Biochemist: How does a binder grip a site where greasy helical surfaces lie among charged side chains and exposed backbone? The target is an Hpt domain-containing protein from Hymenobacter, and the design is a 90-residue minibinder.

Target sequence: MSNTEAWQQEFLLSGIPELQDIAREIGNLQSLLTAPKLDGAAIGQALSMLGSQTTQFAFQAAAEQQADIRAIGDMLLRLGSGLQQ

Starting binder: DIELDIFWSSDEDDREPYREFFERLVETLSNDPEAEIYESDEDDGGNRRYVYIFPLSDDKAQVVTLAMEENDDGSISFELRIRVVDVDDD

Structure prediction before any mutation:
């Protein structure tokens, strides 16, 4: 089971707009990945958006986690960029 | 530590677009100049697994795993995992 579902539920219930935006984008990504016809460009855009949102949220995270969260966000941006070629 | 783990699967009737999409992810990571390819494996059943290491600091690395597995019903299961790990000098 993807841990994105756990992220999504926790973030939607948080009441924090930035986390709710991340949760919405996770839902969009999952919908695109399970669609009858894969749209690689749209998936790339969703990964890029999620990566940007994750990186921006890192500033609100515990100091010891900020670099880790930025690294995850940066990787999502790299994957998104590669898919939009 | 912190981990994002994404699973998805193909339709059993139209697998090629999913396989092509997976290959684009593999190509993106394999062509990244910072990536160290730690594992690249394909078995007789068409299962594929790629593990990439991205150094972050002396004490941390980012490990990215791409995997696909063909299921008995003809569908293909996929995984993208992004994990930040501590690098111990034991």
């Amino acid at each position: 089971m993807s841990n994105t579902e756990a992220w999504q539920q926790e973030f939607l219930l948080s009441g924090i707009p930035e986390l709710q935006d991340i949760a919405r984008e996770i839902g969009n990504l999952q919908s695109l990945l399970t669609a009858p016809k894969l749209d690689g460009a749209a998936i790339g855009q969703a990964l890029s958006m999620l990566g940007s949102q994750t990186t921006q949220f890192a500033f609100q995270a515990a100091a010891e986690q900020q670099a880790d969260i930025r690294a995850i966000g940066d990787m999502l941006l790299r994957l998104g960029s590669g898919l939009q070629q | 530590d912190i981990e994002l783990d994404i699973f998805w699967s193909s339709d059993e009737d139209d697998r090629e677009p999913y396989r092509e999409f997976f290959e684009r992810l593999v190509e993106t990571l394999s062509n990244d100049p910072e990536a160290e390819i730690y594992e690249s494996d394909e078995d007789d059943g068409g299962n594929r697994r790629y593990v990439y290491i991205f150094p972050l600091s002396d004490d941390k690395a980012q490990v990215v795993t791409l995997a696909m597995e063909e299921n008995d019903d003809g569908s293909i299961s996929f995984e993208l995992r992004i994990r930040v790990v501590d690098v111990d000098d034991d």

Structural biologist: It has to cover the nonpolar surface while giving polar groups partners. All structures and outcomes here are computed, and none is measured. Each mutant is compared with the parent, the best design so far, and substitutions are always in the binder.

Biochemist: What happens with Glu3 to Ser, in the first strand?

Structural biologist: Glu3 makes a backbone hydrogen bond with target Asn3. The substitution is predicted to be tolerated. Serine only grazes target Asn3, Trp7 and Ile72, so that bond seems dispensable. The parent stays.

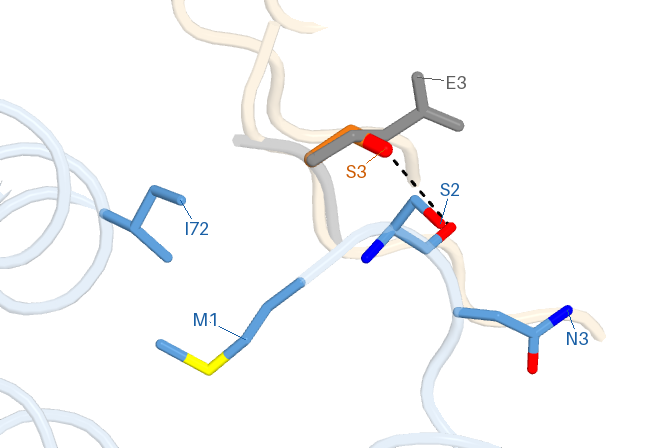
Glu3 to Ser near target Asn3 and Ile72, with the old side chain gray, the new one orange and target residues blue. Dashes in these pictures mark polar contacts in a single prediction; a bond that most other predictions lack is treated as absent in the text.

Biochemist: And Tyr18 to Glu, in the helix?

Structural biologist: Tyr18 hydrogen-bonds to the backbone of target Ala35 and rests against Leu38. Predicted binding is essentially unchanged. Glutamate keeps only the Leu38 contact, while binder Arg24 gains a bond to the backbone of target Gly82, perhaps compensating.

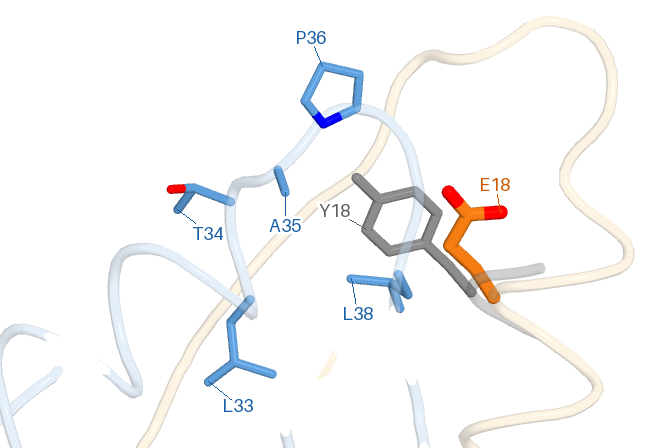
Tyr18 to Glu beside target Ala35 and Leu38.

Biochemist: What about Thr28 to Ile, farther along that helix?

Structural biologist: Thr28 lies against target Leu79 and Gly82. This mutant is predicted to improve binding and becomes the parent. Isoleucine covers target Gly82 and Leu83, and binder Arg24 bonds to the Gly82 backbone. Glycine has no side chain, so a larger, nonpolar neighbor probably fills the space above it better.

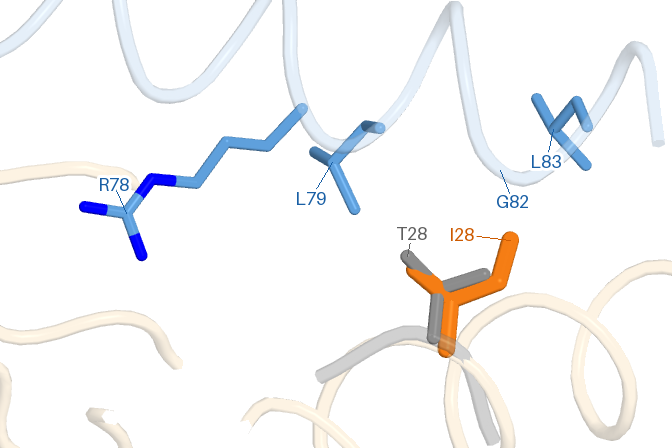
Thr28 to Ile against target Leu79, Gly82 and Leu83.

Biochemist: How does Glu3 to Gln fare?

Structural biologist: Glu3 still has its backbone bond with target Asn3. No real change in affinity is expected. Glutamine makes only glancing contacts, and binder Asp5 shifts its backbone pairing from target Asn3 to Thr4, suggesting an adaptable strand edge.

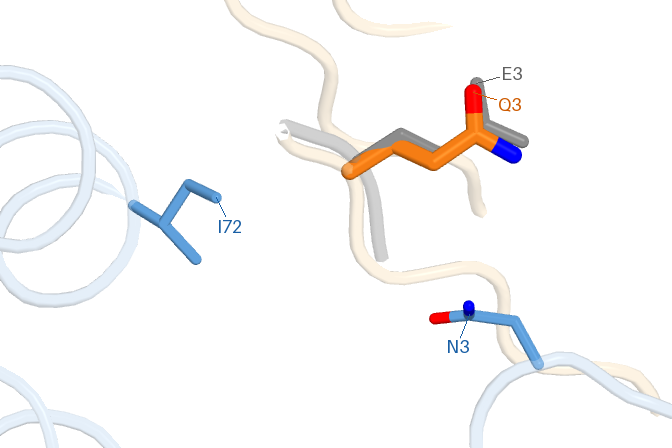
Glu3 to Gln near target Asn3 and Ile72.

Biochemist: Next, Phe7 to Val?

Structural biologist: Phe7 touches target Met1 and Ser2, with a backbone hydrogen bond to the latter. The mutant performs like the parent in silico. Valine merely leans on Ser2, so the ring apparently adds little at this terminus.

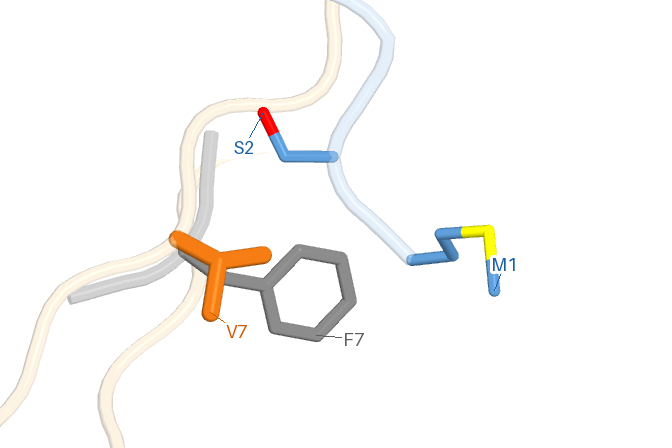
Phe7 to Val beside target Met1 and Ser2.

Biochemist: What of Phe7 to Gly together with Phe21 to Val?

Structural biologist: Phe7 meets the target's terminus, while Phe21 projects from the helix among target Leu33, Leu38, Ile43 and Leu83. The pair is predicted to impair binding. Both new residues hardly reach the target, and the first strand loses its backbone bonds with target Asn3. Lost hydrophobic burial or a floppier strand could be responsible.

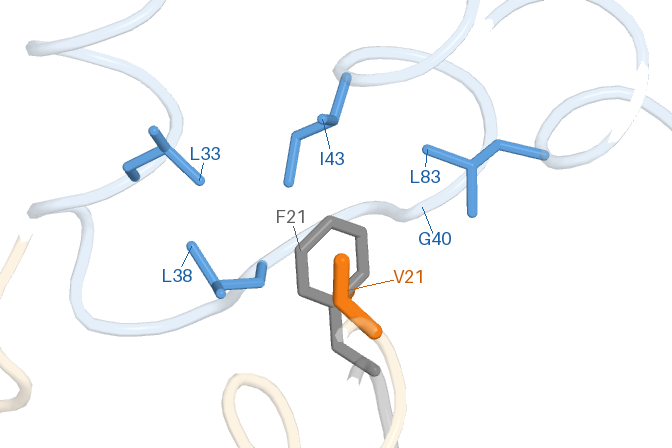
Phe21 to Val among target Leu33, Leu38, Ile43 and Leu83.

Biochemist: And Ile2 to Leu with Tyr18 to Lys?

Structural biologist: Ile2 sits against target Gln65, Asp68, Ile69 and Ile72; Tyr18 engages target Ala35 and Leu38. The combination is predicted to be neutral. Leucine gives up only Gln65, and lysine preserves the Ala35 bond and Leu38 contact, so each plausibly does much the same job.

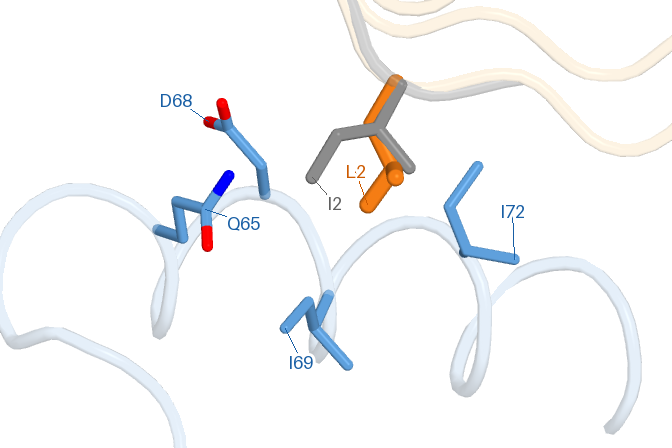
Ile2 to Leu beside target Gln65, Asp68, Ile69 and Ile72.

Biochemist: Suppose Glu3 to Gln comes with Ile82 to Val?

Structural biologist: Glu3 bonds with target Asn3, and Ile82, in the last strand, contacts target Ile72, Met75 and Leu76. Expected affinity holds steady. Glutamine loses the bond and valine loses Leu76, but the remaining nonpolar contact seems sufficient.

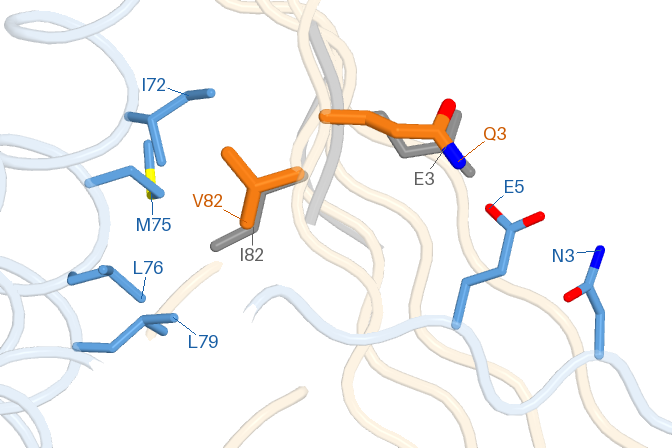
Ile82 to Val and Glu3 to Gln, with target Asn3, Ile72, Met75 and Leu76.

Biochemist: What do Pro17 to Ser and Met68 to Gln do?

Structural biologist: Pro17, early in the helix, just brushes target Leu38, and Met68 has no lasting target contact. Together the substitutions are expected to enhance affinity, and both enter the parent. Ser17 lies against target Lys37 and hydrogen-bonds to the Leu38 backbone. Binder Tyr18 adds a bond to the backbone of target Leu33, and binder Phe21 reaches target Gly40. A small hydrogen-bonding residue may seat the helix more closely, though Gln68, still away from the target, could contribute indirectly.

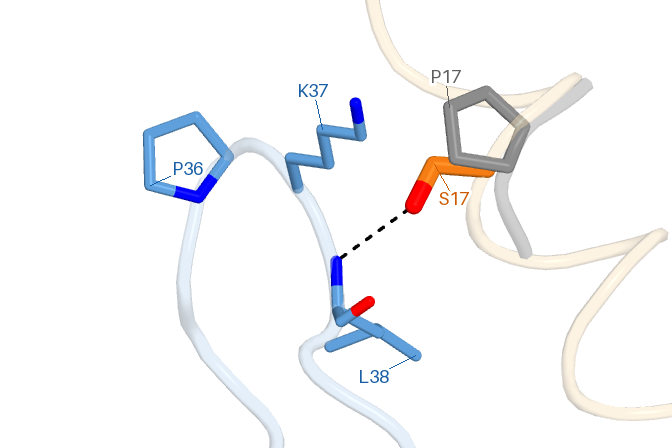
Pro17 to Ser beside target Pro36, Lys37 and Leu38.

Biochemist: Now Tyr18 to Lys with Phe21 to Val?

Structural biologist: Tyr18 bonds to the backbone at target Leu33 and Ala35, and Phe21 fills the neighboring hydrophobic patch. This mutant underperforms in silico. Lysine drops the Leu33 bond, and valine retains only target Leu38. Suspicion falls on valine, since lysine was tolerated in an earlier combination, but the parent has changed since.

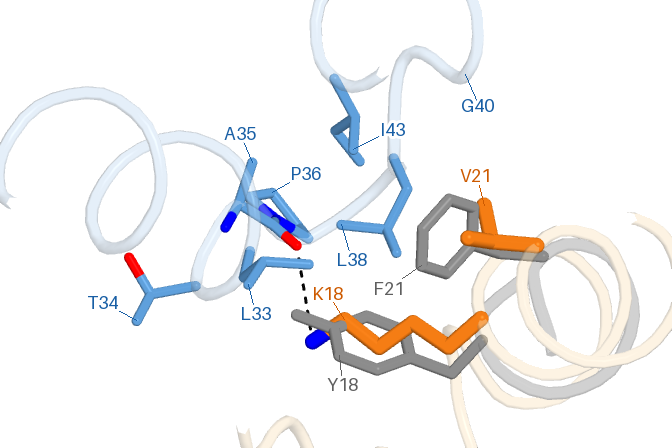
Tyr18 to Lys and Phe21 to Val near target Leu33, Ala35, Leu38 and Ile43.

Biochemist: What about Glu34 to Asp, in the loop after the helix?

Structural biologist: Glu34 forms a salt bridge with target Arg78. The shorter acid is predicted to be tolerated. The bridge survives, presumably because the loop and the long arginine can adjust.

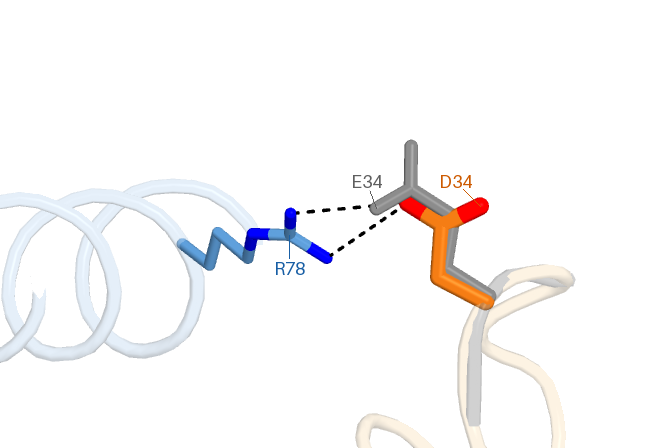
Glu34 to Asp opposite target Arg78.

Biochemist: And Ile2 to Leu alone?

Structural biologist: Ile2 spans the target helix from Gln65 to Ile72. Modelled binding is about the same. Leucine misses Gln65 but still covers target Ile69 and Ile72, so the exact branching seems unimportant.

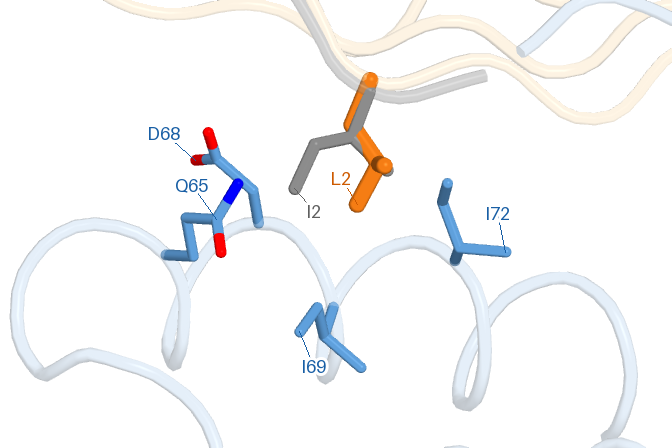
Ile2 to Leu against target Asp68, Ile69 and Ile72.

Biochemist: How about Ile2 to Tyr with Val64 to Met?

Structural biologist: Ile2 occupies that same patch, and Val64, in the fourth strand, touches target Met75. The pair is expected to reduce affinity. Tyrosine hydrogen-bonds to target Gln65 but leaves Asp68 and Ile72. Methionine keeps the Met75 contact, while binder Leu80 loses target Leu79. Either larger residue might disturb the sheet's fit.

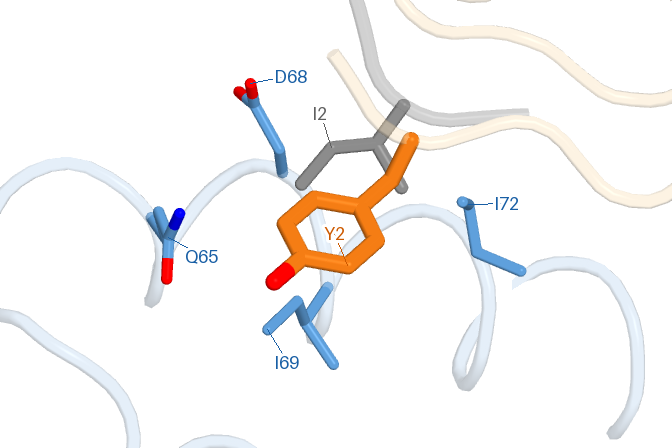
Ile2 to Tyr near target Gln65, Ile69 and Ile72.

Biochemist: And Glu3 to Gln with Asp44 to Gly?

Structural biologist: Glu3 has its bond to target Asn3, whereas Asp44 is in a loop without stable target contact. The predictions show no clear difference. Glutamine again loses the bond, and glycine stays off the interface, so neither position appears to contribute much.

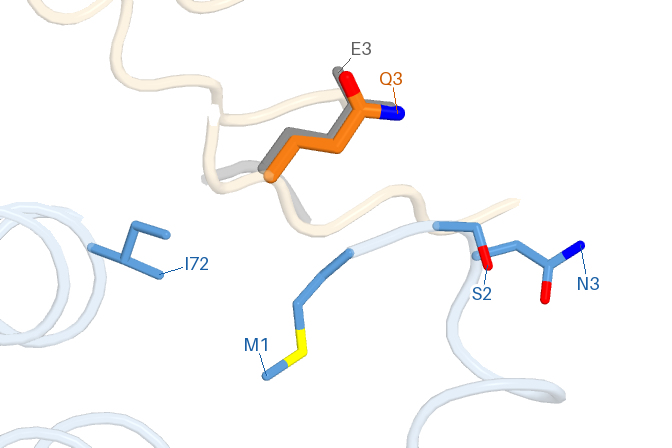
Glu3 to Gln near target Asn3 and Ile72.

Biochemist: What does Phe21 to Val do by itself?

Structural biologist: Phe21 contacts target Leu33, Leu38, Gly40, Ile43 and Leu83. The substitution is predicted to be damaging. Valine reaches only Leu38 and is probably too short to span the patch. This isolates its cost, which could account for both earlier setbacks involving it.

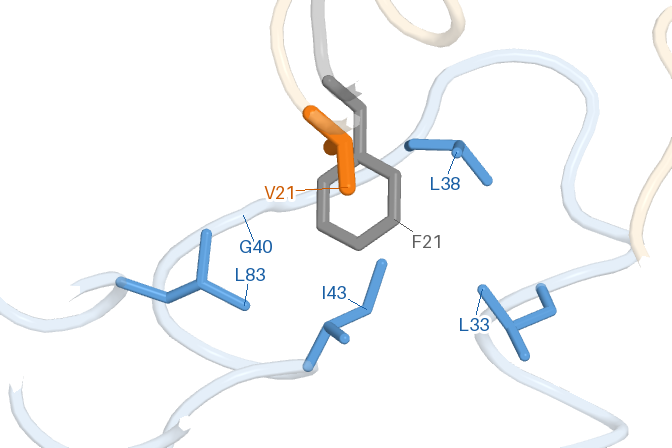
Phe21 to Val facing target Leu33, Leu38, Ile43 and Leu83.

Biochemist: What about Arg15 to Ala with Glu70 to Lys?

Structural biologist: Neither Arg15, in the helix, nor Glu70, in the fourth strand, consistently touches the target. Computed affinity hardly moves. Their replacements also stay clear, which likely explains why these charge changes together matter so little.

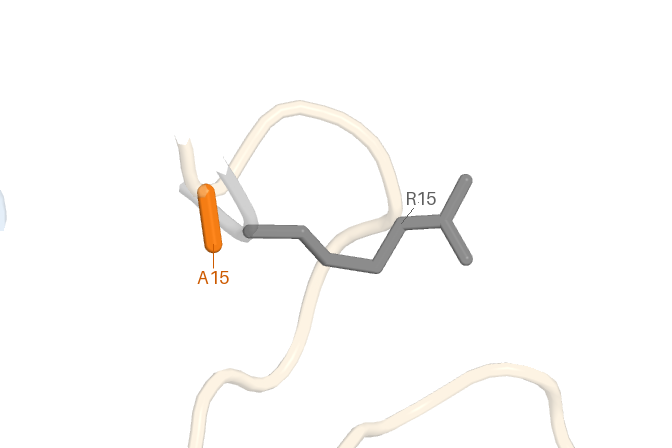
Arg15 to Ala, with no target residue close enough to be drawn.

Biochemist: And Ile2 to Leu combined with Glu34 to Asp?

Structural biologist: Ile2 covers the patch around target Ile69, and Glu34 pairs with target Arg78. In silico, the mutant matches the parent. Leucine keeps most contacts and aspartate keeps the bridge, consistent with their behavior separately.

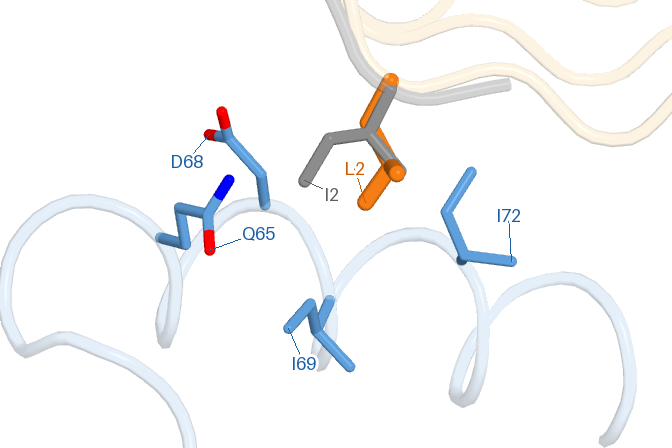
Ile2 to Leu beside target Asp68, Ile69 and Ile72.

Biochemist: What happens with Ser17 to Lys?

Structural biologist: Ser17 nestles against target Lys37 and bonds to the Leu38 backbone. Lysine is predicted to impair binding severely. It only skims Leu38, and the binder's first strand also loses backbone bonds with target Asn3. Proline lacked serine's bond too, so bulk or repulsion from Lys37 may add to the damage. The parent stays.

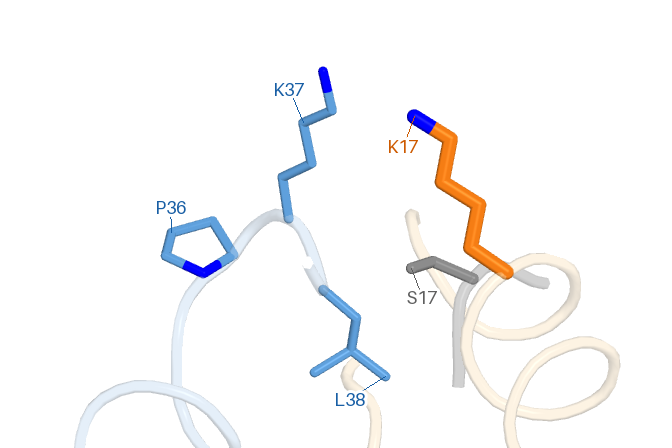
Ser17 to Lys beside target Pro36, Lys37 and Leu38.

Biochemist: Which design comes out best overall?

Structural biologist: The one carrying Pro17 to Ser, Thr28 to Ile and Met68 to Gln. It outperforms the start in silico, with a confidently predicted interface.

Final binder: DIELDIFWSSDEDDRESYREFFERLVEILSNDPEAEIYESDEDDGGNRRYVYIFPLSDDKAQVVTLAQEENDDGSISFELRIRVVDVDDD

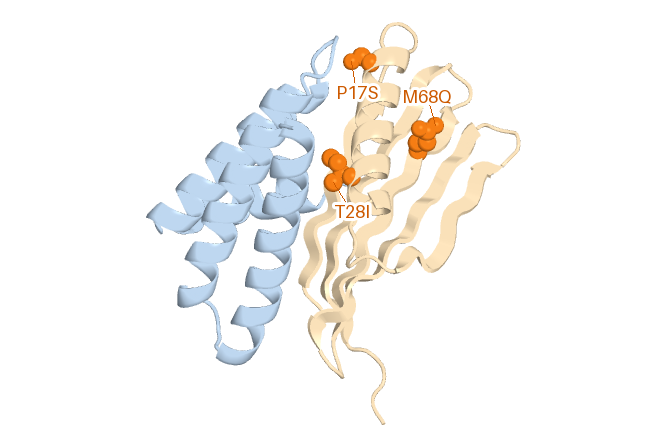
The final complex, with the target pale blue, the binder pale orange and side chains that differ from the start as orange spheres.

Biochemist: So what does this target want from a binder?

Structural biologist: On the binder's helix, the predictions favor a large hydrophobe like Phe21 amid target Leu33, Leu38 and Ile43, and a nonpolar residue like Ile28 over target Gly82 and Leu83. They also favor a small hydrogen-bonding residue like Ser17 by the target's Lys37 loop, though its gain came alongside Gln68.

In the sheet, isoleucine or leucine suits binder position 2, and isoleucine or valine position 82. Either acid at binder position 34 pairs with target Arg78. Binder Leu4 against target Trp7, Phe54 against target Met75 and Lys60 paired with target Asp68 persist but are untested. Binder positions 3, 7 and 18 accept some variation.

The predictions argue against valine at binder position 21, against combining Tyr2 with Met64, and most strongly against lysine at position 17.